# Side chains at a minibinder–acylphosphatase interface

## The starting complex

The starting design was a helical minibinder of 89 residues, resting its third and fourth helices against an acylphosphatase from Alphaproteobacteria.

Target sequence: MTHTLHLVIHGRVQGVGYRAWCADEAVSRGLSGFVRNRREGTVEAVISGPSEAVAAMLEACRSGPAHAHVERIEEALAEAPPAGTGFRVAATV

Starting binder sequence: MSAVERLVRAVFEAAGDDADRLADLIRRTLRDLLRRAGGDPAARRFYREVRYTAYYYYYQPLVNVRGSREEYDEFEDENDAELAELERQ

Here is the predicted structure of the unmutated complex.
Amino acid sequence: MTHTLHLVIHGRVQGVGYRAWCADEAVSRGLSGFVRNRREGTVEAVISGPSEAVAAMLEACRSGPAHAHVERIEEALAEAPPAGTGFRVAATV
Amino acid sequence: MSAVERLVRAVFEAAGDDADRLADLIRRTLRDLLRRAGGDPAARRFYREVRYTAYYYYYQPLVNVRGSREEYDEFEDENDAELAELERQ
């Protein structure tokens, strides 16, 4: 089953390689979507794909790359998958 | 200290106090690692870890000296775009 999650990731998550790590992990797990920095200091991600892979990706996001410190993740089901295919790093908003 | 951190430190030491040289060495190191990795999963993992670690350590010199998160984000975005193009070759 395809599952789409919208994530807002809080903590020391900008300036630590989080977006690059997130894109690599999502691709390795066969997920589509995007990741971006938000100007308030969070990382926003939309991940879409098989429900087991989405769940595993969410768990991986709690750690991130070695220098990240994730404090909490806000998660919500998204009603529509992201447009297009693949996974990309989107512009900071 | 890990092999990833040893390599990144060597790159920073080779650059000295020259931020432009550091950016160039980071770009060249990552491209070399990606080309050498080919399809080897272990080499690809090493390349990924070097990339994240280099980005983390580059953030502090750029932000501390210039105060520009935007310049840091642009460096990362441009470098990632070039690496993605290389991966398609």
């Amino acid at each position: 089953m395809t599952h789409t999650l919208h994530l807002v990731i809080h903590g020391r998550v900008q300036g630590v390689g989080y977006r690059a790590w997130c894109a690599d992990e999502a691709v390795s797990r066969g997920l589509s979507g995007f990741v971006r920095n938000r100007r308030e200091g969070t990382v926003e991600a939309v991940i879409s794909g098989p429900s087991e892979a989405v769940a595993a990706m969410l768990e991986a996001c709690r750690s991130g790359p070695a220098h990240a410190h994730v404090e909490r993740i806000e998660e919500a089901l998204a009603e529509a998958p992201p447009a297009g295919t693949g996974f990309r790093v989107a512009a900071t908003v | 200290m890990s092999a990833v951190e040893r390599l990144v430190r060597a790159v920073f030491e080779a650059a000295g106090d020259d931020a432009d040289r550091l950016a160039d060495l980071i770009r060249r190191t990552l491209r070399d690692l990606l080309r050498r990795a080919g399809g080897d999963p272990a080499a690809r993992r090493f390349y990924r870890e070097v990339r994240y670690t280099a980005y983390y350590y580059y953030y502090q010199p750029l932000v501390n000296v210039r105060g520009s998160r935007e310049e840091y984000d642009e460096f990362e975005d441009e470098n990632d775009a070039e690496l993605a193009e290389l991966e398609r070759q």

The site comprised a target loop from Gln14 to Gly17, the following helix bearing Arg19, Ala20, Trp21 and Asp24, and a second loop containing Pro65 and His67. Binder helix 3 laid a cluster of tyrosines across this surface and directed arginines toward the target's Asp24. Binder helix 4 offered acidic side chains to the target's Arg19.

All structures and outcomes here were computed, with each predicted complex judged at its interface, and none was measured. Every design was made by mutating the best binder so far, called the template, and was compared with it.

## The surface around target Arg19 and Ala20

The first design carried Y55D + E76M + D80S. In the template, Tyr55 lay against the target's Ala20, Glu76 formed a salt bridge with its Arg19, and Asp80 only grazed Ala20. The predicted effect was strongly negative, and the binder could not be placed reliably. Losing an aromatic contact and a charge pair together was a plausible cause, though their shares could not be separated.

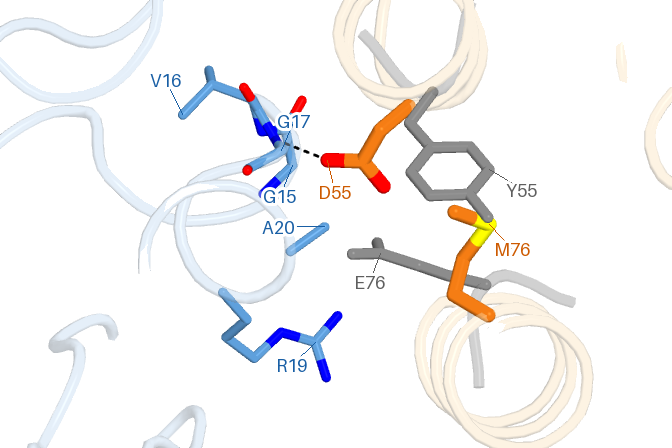
Y55D and E76M near target Gly17, Arg19 and Ala20, with old side chains gray, new ones orange and target residues blue. Here and below, any dashes link polar atoms that lie close in one sampled model; only those that persist from model to model count as bonds in the text.

R48Q + Y55D + E76M combined two of those mutations with a change at Arg48, which had packed against the target's Asp24 and formed salt bridges with Asp24 and Glu25. This design ranked far worse and had no dependable pose. The shared mutations at 55 and 76 were natural suspects, leaving the role of Gln48 open.

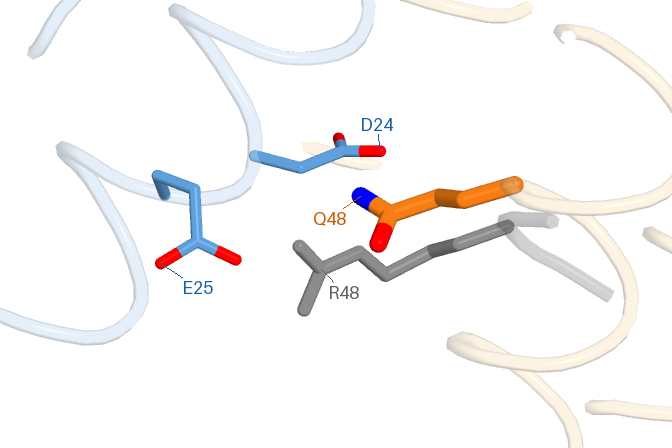
R48Q, overlaid on the template's pose, beside target Asp24 and Glu25.

Y55D alone replaced the ring covering the target's Ala20. Predicted affinity fell sharply, and the binding geometry became uncertain, so this mutation was damaging by itself. Alanine offers a small nonpolar surface that a broad ring can cover, whereas aspartate is short and costly to remove from water.

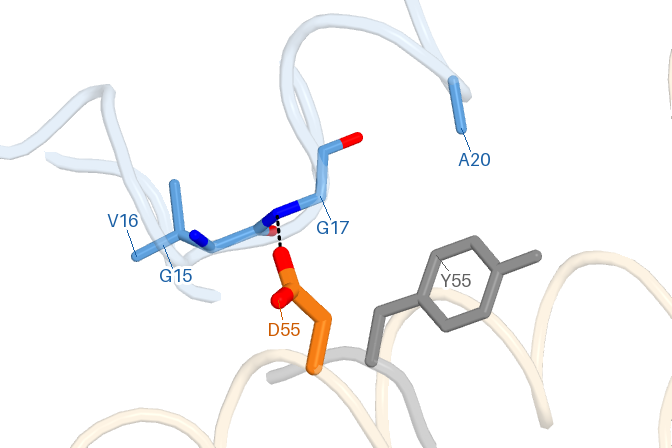
Y55D with target Gly15, Val16, Gly17 and Ala20.

Y59P altered the tyrosine one turn farther along helix 3, which rested on the target's Gly15. The design ranked far below the template, with no well-defined complex. Glycine leaves the backbone exposed for a flat ring to lie against. Proline removed that ring and, lacking an amide hydrogen, may also have distorted the helix.

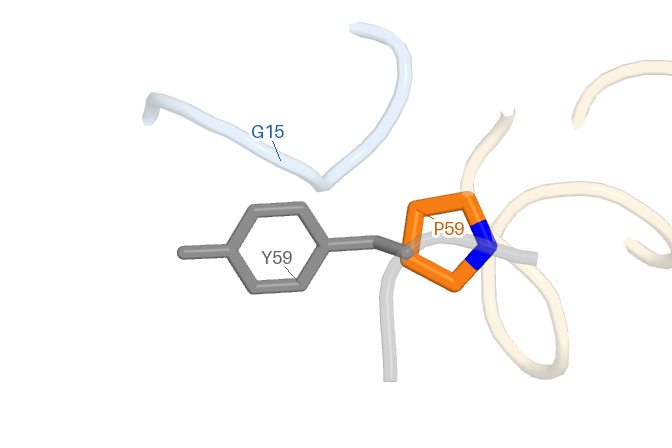
Y59P next to target Gly15, shown in the template's pose.

## Target Asp24, His67 and the interface margins

The next design was R48Q + N64E + D80S. Binder Arg48 had paired with the target's Asp24 and Glu25, Asn64 had no consistent partner, and Asp80 had brushed the target's Ala20. Predicted affinity rose, and this design became the template.

Gln48 kept the packing against Asp24 without the salt bridges, Glu64 formed a salt bridge with the target's Arg12, and Ser80 made no lasting contact. Elsewhere, binder Asp73 lost a hydrogen bond to the target's Thr92. The new charge pair may have helped, but this comparison could not assign the gain to one mutation.

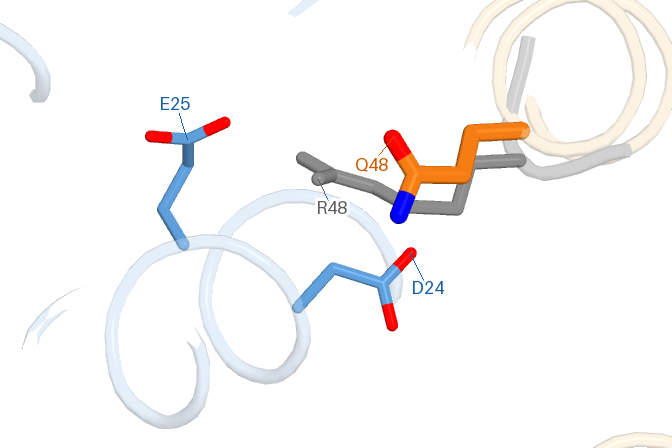
R48Q facing target Asp24 and Glu25.

E5K + Y52L + T53N changed one central and two marginal residues. Binder Glu5 and Thr53 scarcely reached the target's His67, while Tyr52 packed on its Ala20, Trp21, Asp24 and Pro65 and hydrogen-bonded to Asp24. The predicted effect was strongly negative, leaving the pose unresolved. Leucine could supply neither tyrosine's flat face nor its hydroxyl, making Y52L the likeliest cause, although it was not tested alone.

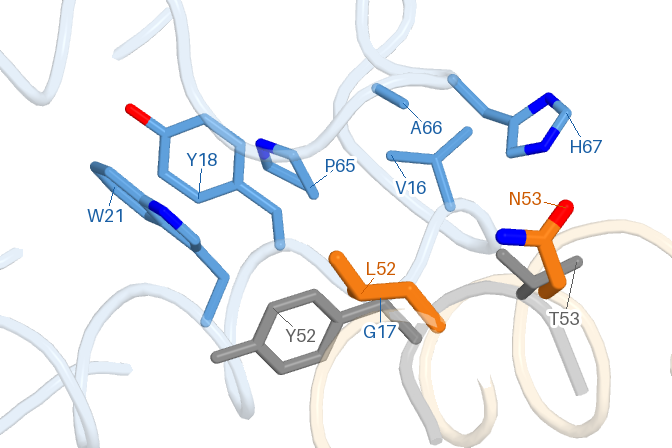
Y52L and T53N on the template's pose, near target Trp21, Pro65 and His67.

N79L changed a helix 4 asparagine that had no regular contact with the target. The design ranked far worse, and no reliable arrangement of the two proteins emerged. The interface contacts did not explain this result; an effect within the binder was possible.

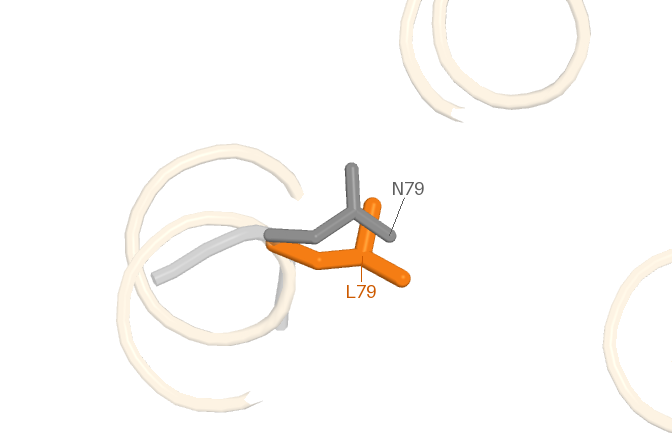
N79L in the template's pose, with no target residue close enough to be drawn.

E5Q + R51Y + E76Q neutralized three binder charges. Glu5 had lightly touched the target's His67, while Arg51 and Glu76 had formed salt bridges with its Asp24 and Arg19, respectively. Predicted affinity dropped steeply, and the placement was uncertain. Glutamine preserves glutamate's shape without its charge, so lost electrostatic attraction was a reasonable explanation, though the bulky ring at 51 might also have interfered.

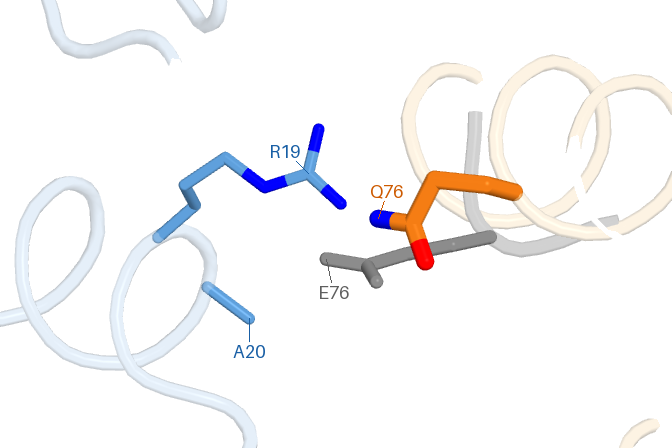
E76Q beside target Arg19 and Ala20, overlaid on the template's pose.

Y55D was then made in the template containing Gln48, Glu64 and Ser80, where Tyr55 still covered the target's Ala20. The predicted effect was strongly negative, again without a trustworthy pose. The mutations carried forward had evidently not relieved the need for that packing.

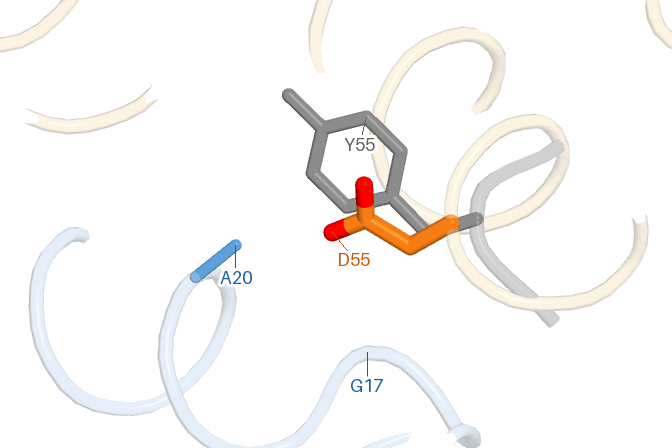
Y55D near target Gly17 and Ala20.

E49D + Q60I + R69M involved the margins. Binder Glu49 just reached the target's Ala66, Gln60 had no stable partner, and Arg69 only skimmed the target's Gln14 in this template. The design ranked much worse and could not be positioned with confidence. Such light contacts explained little, although aspartate and isoleucine both tend to suit helices less well than the residues they replaced.

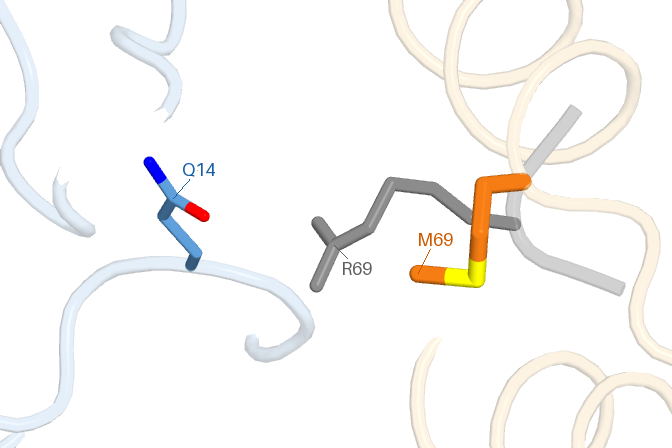
R69M by target Gln14, shown in the template's pose.

## The charged flanks and the tyrosine cluster

E76M, now on its own, removed the carboxylate paired with the target's Arg19. Predicted affinity fell greatly, and no convincing complex was obtained. Methionine has comparable reach but cannot balance arginine's positive charge. This result isolated position 76 and suggested that length alone was insufficient there.

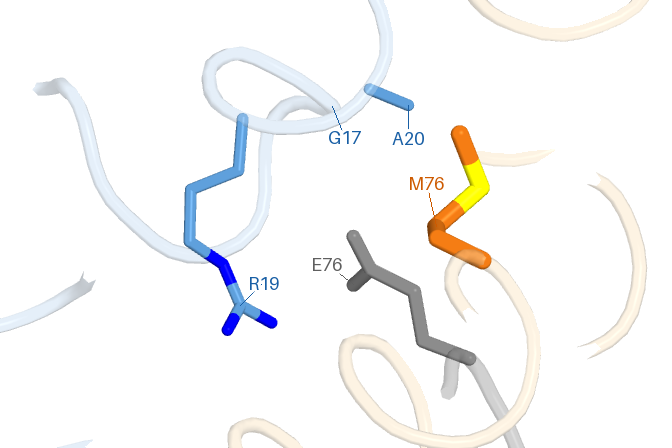
E76M with target Gly17, Arg19 and Ala20.

R45Y replaced a helix 3 arginine that formed a salt bridge with the target's Glu25 in this template. The design ranked far worse, its pose undetermined. A flexible, positively charged side chain probably suited this acidic edge better than a rigid, neutral ring.

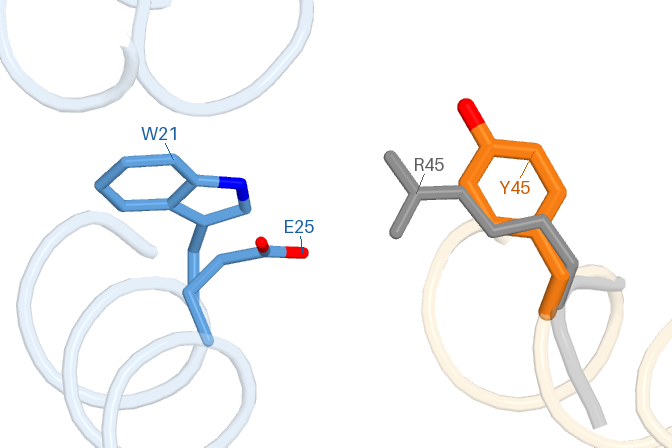
R45Y, laid onto the template's pose, near target Trp21 and Glu25.

Q48G + E49L + Y52H changed three neighbors on helix 3. Gln48 had rested on the target's Asp24, Glu49 had grazed its Ala66, and Tyr52 had spanned Ala20, Trp21 and Pro65 while hydrogen-bonding to Asp24. The predicted effect was strongly negative, with no settled binding geometry. Histidine is aromatic but probably too short to reproduce tyrosine's contacts. Glycine also removed a packing side chain and could have loosened the helix, so the cause remained ambiguous.

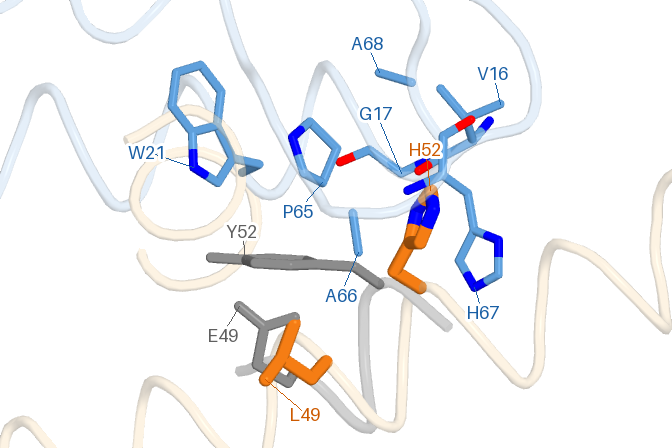
Y52H and E49L on the template's pose, with target Trp21, Pro65, Ala66 and His67.

In T53H + Y56T + Q60E, the main contact at stake was that of binder Tyr56 with the target's Val16 and His67. Thr53 touched His67 only lightly, and Gln60 had no persistent contact. Predicted affinity declined sharply, and the model gave no firm placement. Threonine was probably too small to span the two target loops as tyrosine had, though the other mutations may have contributed.

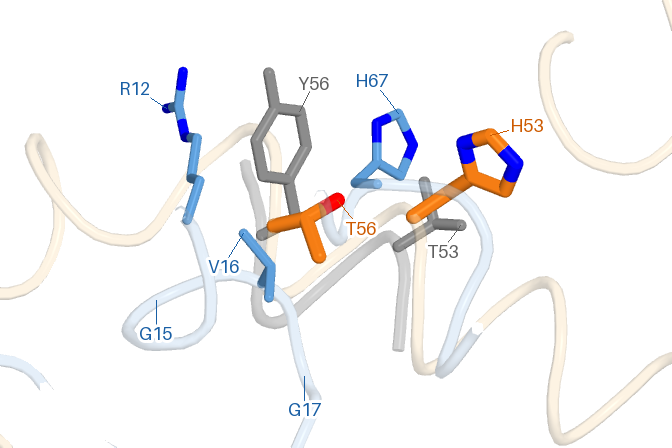
Y56T and T53H near target Val16 and His67, overlaid on the template's pose.

R51V removed the arginine that paired with the target's Asp24. It ranked far below the template and lacked a credible pose. Valine is short, uncharged and relatively unfavorable in helices, so either the loss of a long positive side chain or a less stable helix could have been responsible.

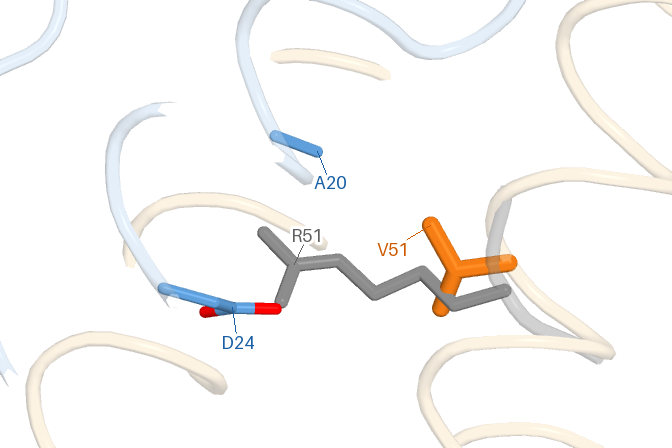
R51V facing target Ala20 and Asp24 in the template's pose.

Q48R restored the original arginine in place of the glutamine lying against the target's Asp24. The design ranked worse. Arg48 kept that packing and formed a salt bridge with the target's Glu25, but did not recover its earlier bridge to Asp24. This single reversal showed that glutamine was preferred in this background, for reasons the contacts left unclear. An added salt bridge did not guarantee higher predicted affinity.

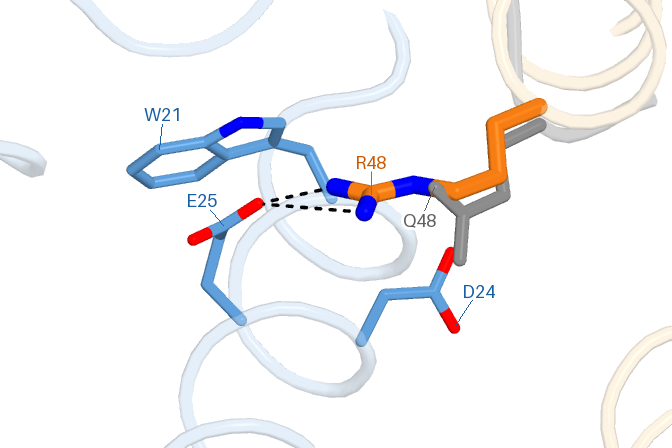
Q48R beside target Trp21, Asp24 and Glu25.

## Helix 3 and its neighbors

P61Y replaced a proline in helix 3 that made no sustained contact with the target. Predicted affinity rose greatly, and the design became the new template.

Tyr61 had no steady target partner either, but contacts shifted around it. Binder Glu5 gained a hydrogen bond to the target's His67, and binder Tyr57 packed against the same histidine. Meanwhile, the salt bridges from binder Arg51 to target Asp24 and from binder Asp73 to target Arg19 disappeared. The benefit was probably indirect: replacing proline may have relaxed the helix and changed how it presented its tyrosines.

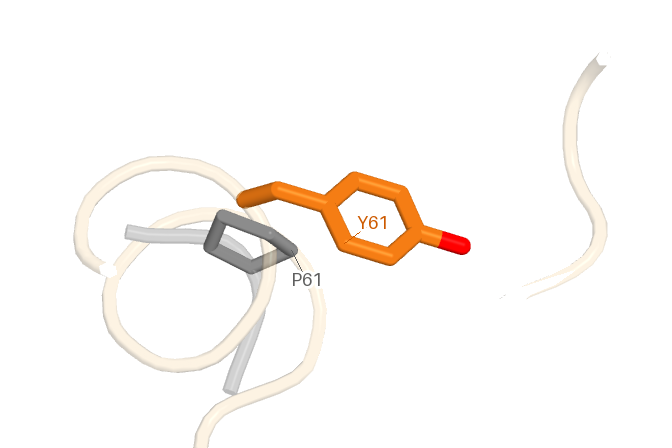
P61Y, with no target residue near enough to be drawn.

Y55D was made in this template, where Tyr55 covered both Gly17 and Ala20 of the target. The predicted effect was strongly negative. This time a pose was obtained, in which Asp55 packed on Gly17 and hydrogen-bonded to its backbone but no longer covered Ala20.

Binder Tyr72 gained a hydrogen bond to the target's Arg19, while Glu76 packed on that arginine and Asp77 on the target's Ala91. However, binder Glu5 and Tyr57 lost their interactions with His67. The new contacts apparently could not compensate for the missing ring and the accompanying rearrangement.

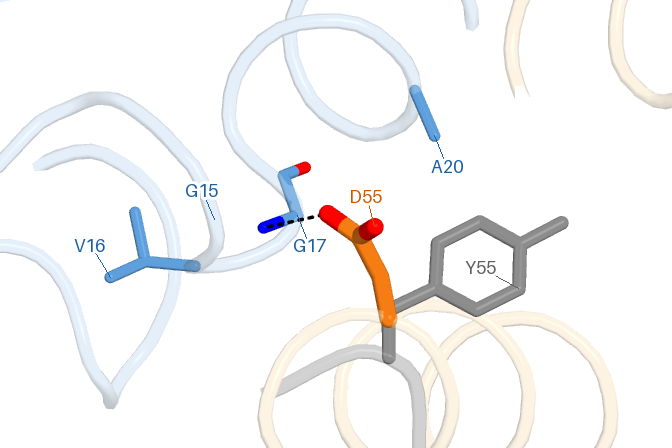
Y55D against target Gly15, Val16, Gly17 and Ala20.

R51L + T53W + E76Y introduced three large, uncharged side chains. Binder Arg51 now only brushed the target's Ala20 and Asp24, Thr53 grazed its His67, and Glu76 retained the salt bridge with Arg19. The design ranked far worse, with no reliable pose. Losing the charge at 76 was consistent with the earlier results at that position, although crowding by tryptophan or the loss of Arg51 could also have mattered.

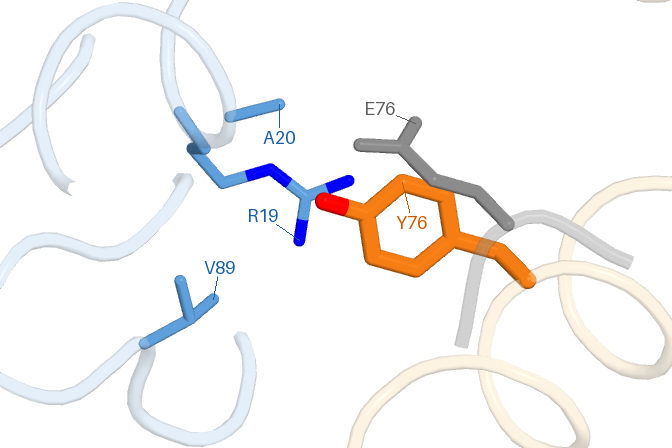
E76Y in the template's pose, near target Arg19, Ala20 and Val89.

## What the target wants from a binder

The best design carried R48Q + P61Y + N64E + D80S. It ranked far better than the starting design, and its interface was predicted with confidence.

Final binder sequence: MSAVERLVRAVFEAAGDDADRLADLIRRTLRDLLRRAGGDPAARRFYQEVRYTAYYYYYQYLVEVRGSREEYDEFEDENSAELAELERQ

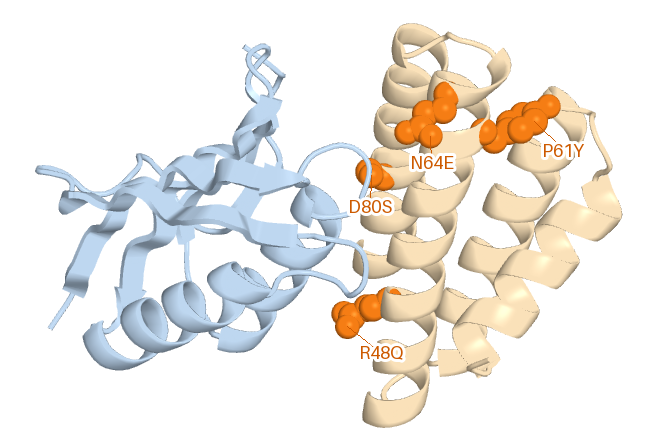
The whole final complex, with the target pale blue, the binder pale orange and side chains that differ from the start as orange spheres.

The predictions favored broad aromatic side chains on binder helix 3. Tyr52 covered the target's Ala20, Trp21 and Pro65 and hydrogen-bonded to Asp24. Tyr55 covered Gly17 and Ala20, Tyr56 met Val16 and His67, Tyr57 also met His67, and Tyr59 lay on Gly15. The evidence was most direct at binder positions 55 and 59, since 52 and 56 were changed only in combinations and 57 was never varied.

Around these rings, the predictions favored an acid at binder position 76 for the target's Arg19, and glutamine over arginine at 48 against its Asp24. Binder Glu5 and Arg69 supplied hydrogen bonds to the target's His67 and Gln14, respectively. Binder Glu87 remained near the like charge of target Asp24, a possible liability that went untested.

The changes to avoid, on these predictions, were shrinking the central tyrosines, neutralizing Glu76 and placing proline at 59 or 61. Arg45, Arg51 and Asn79 were also worth keeping, since single replacements ranked far worse even though none of the three was a main contact in the final complex. Tyrosine at 61 was strongly favored without steady contact of its own, suggesting that the shape of the supporting helix mattered along with the side chains it presented.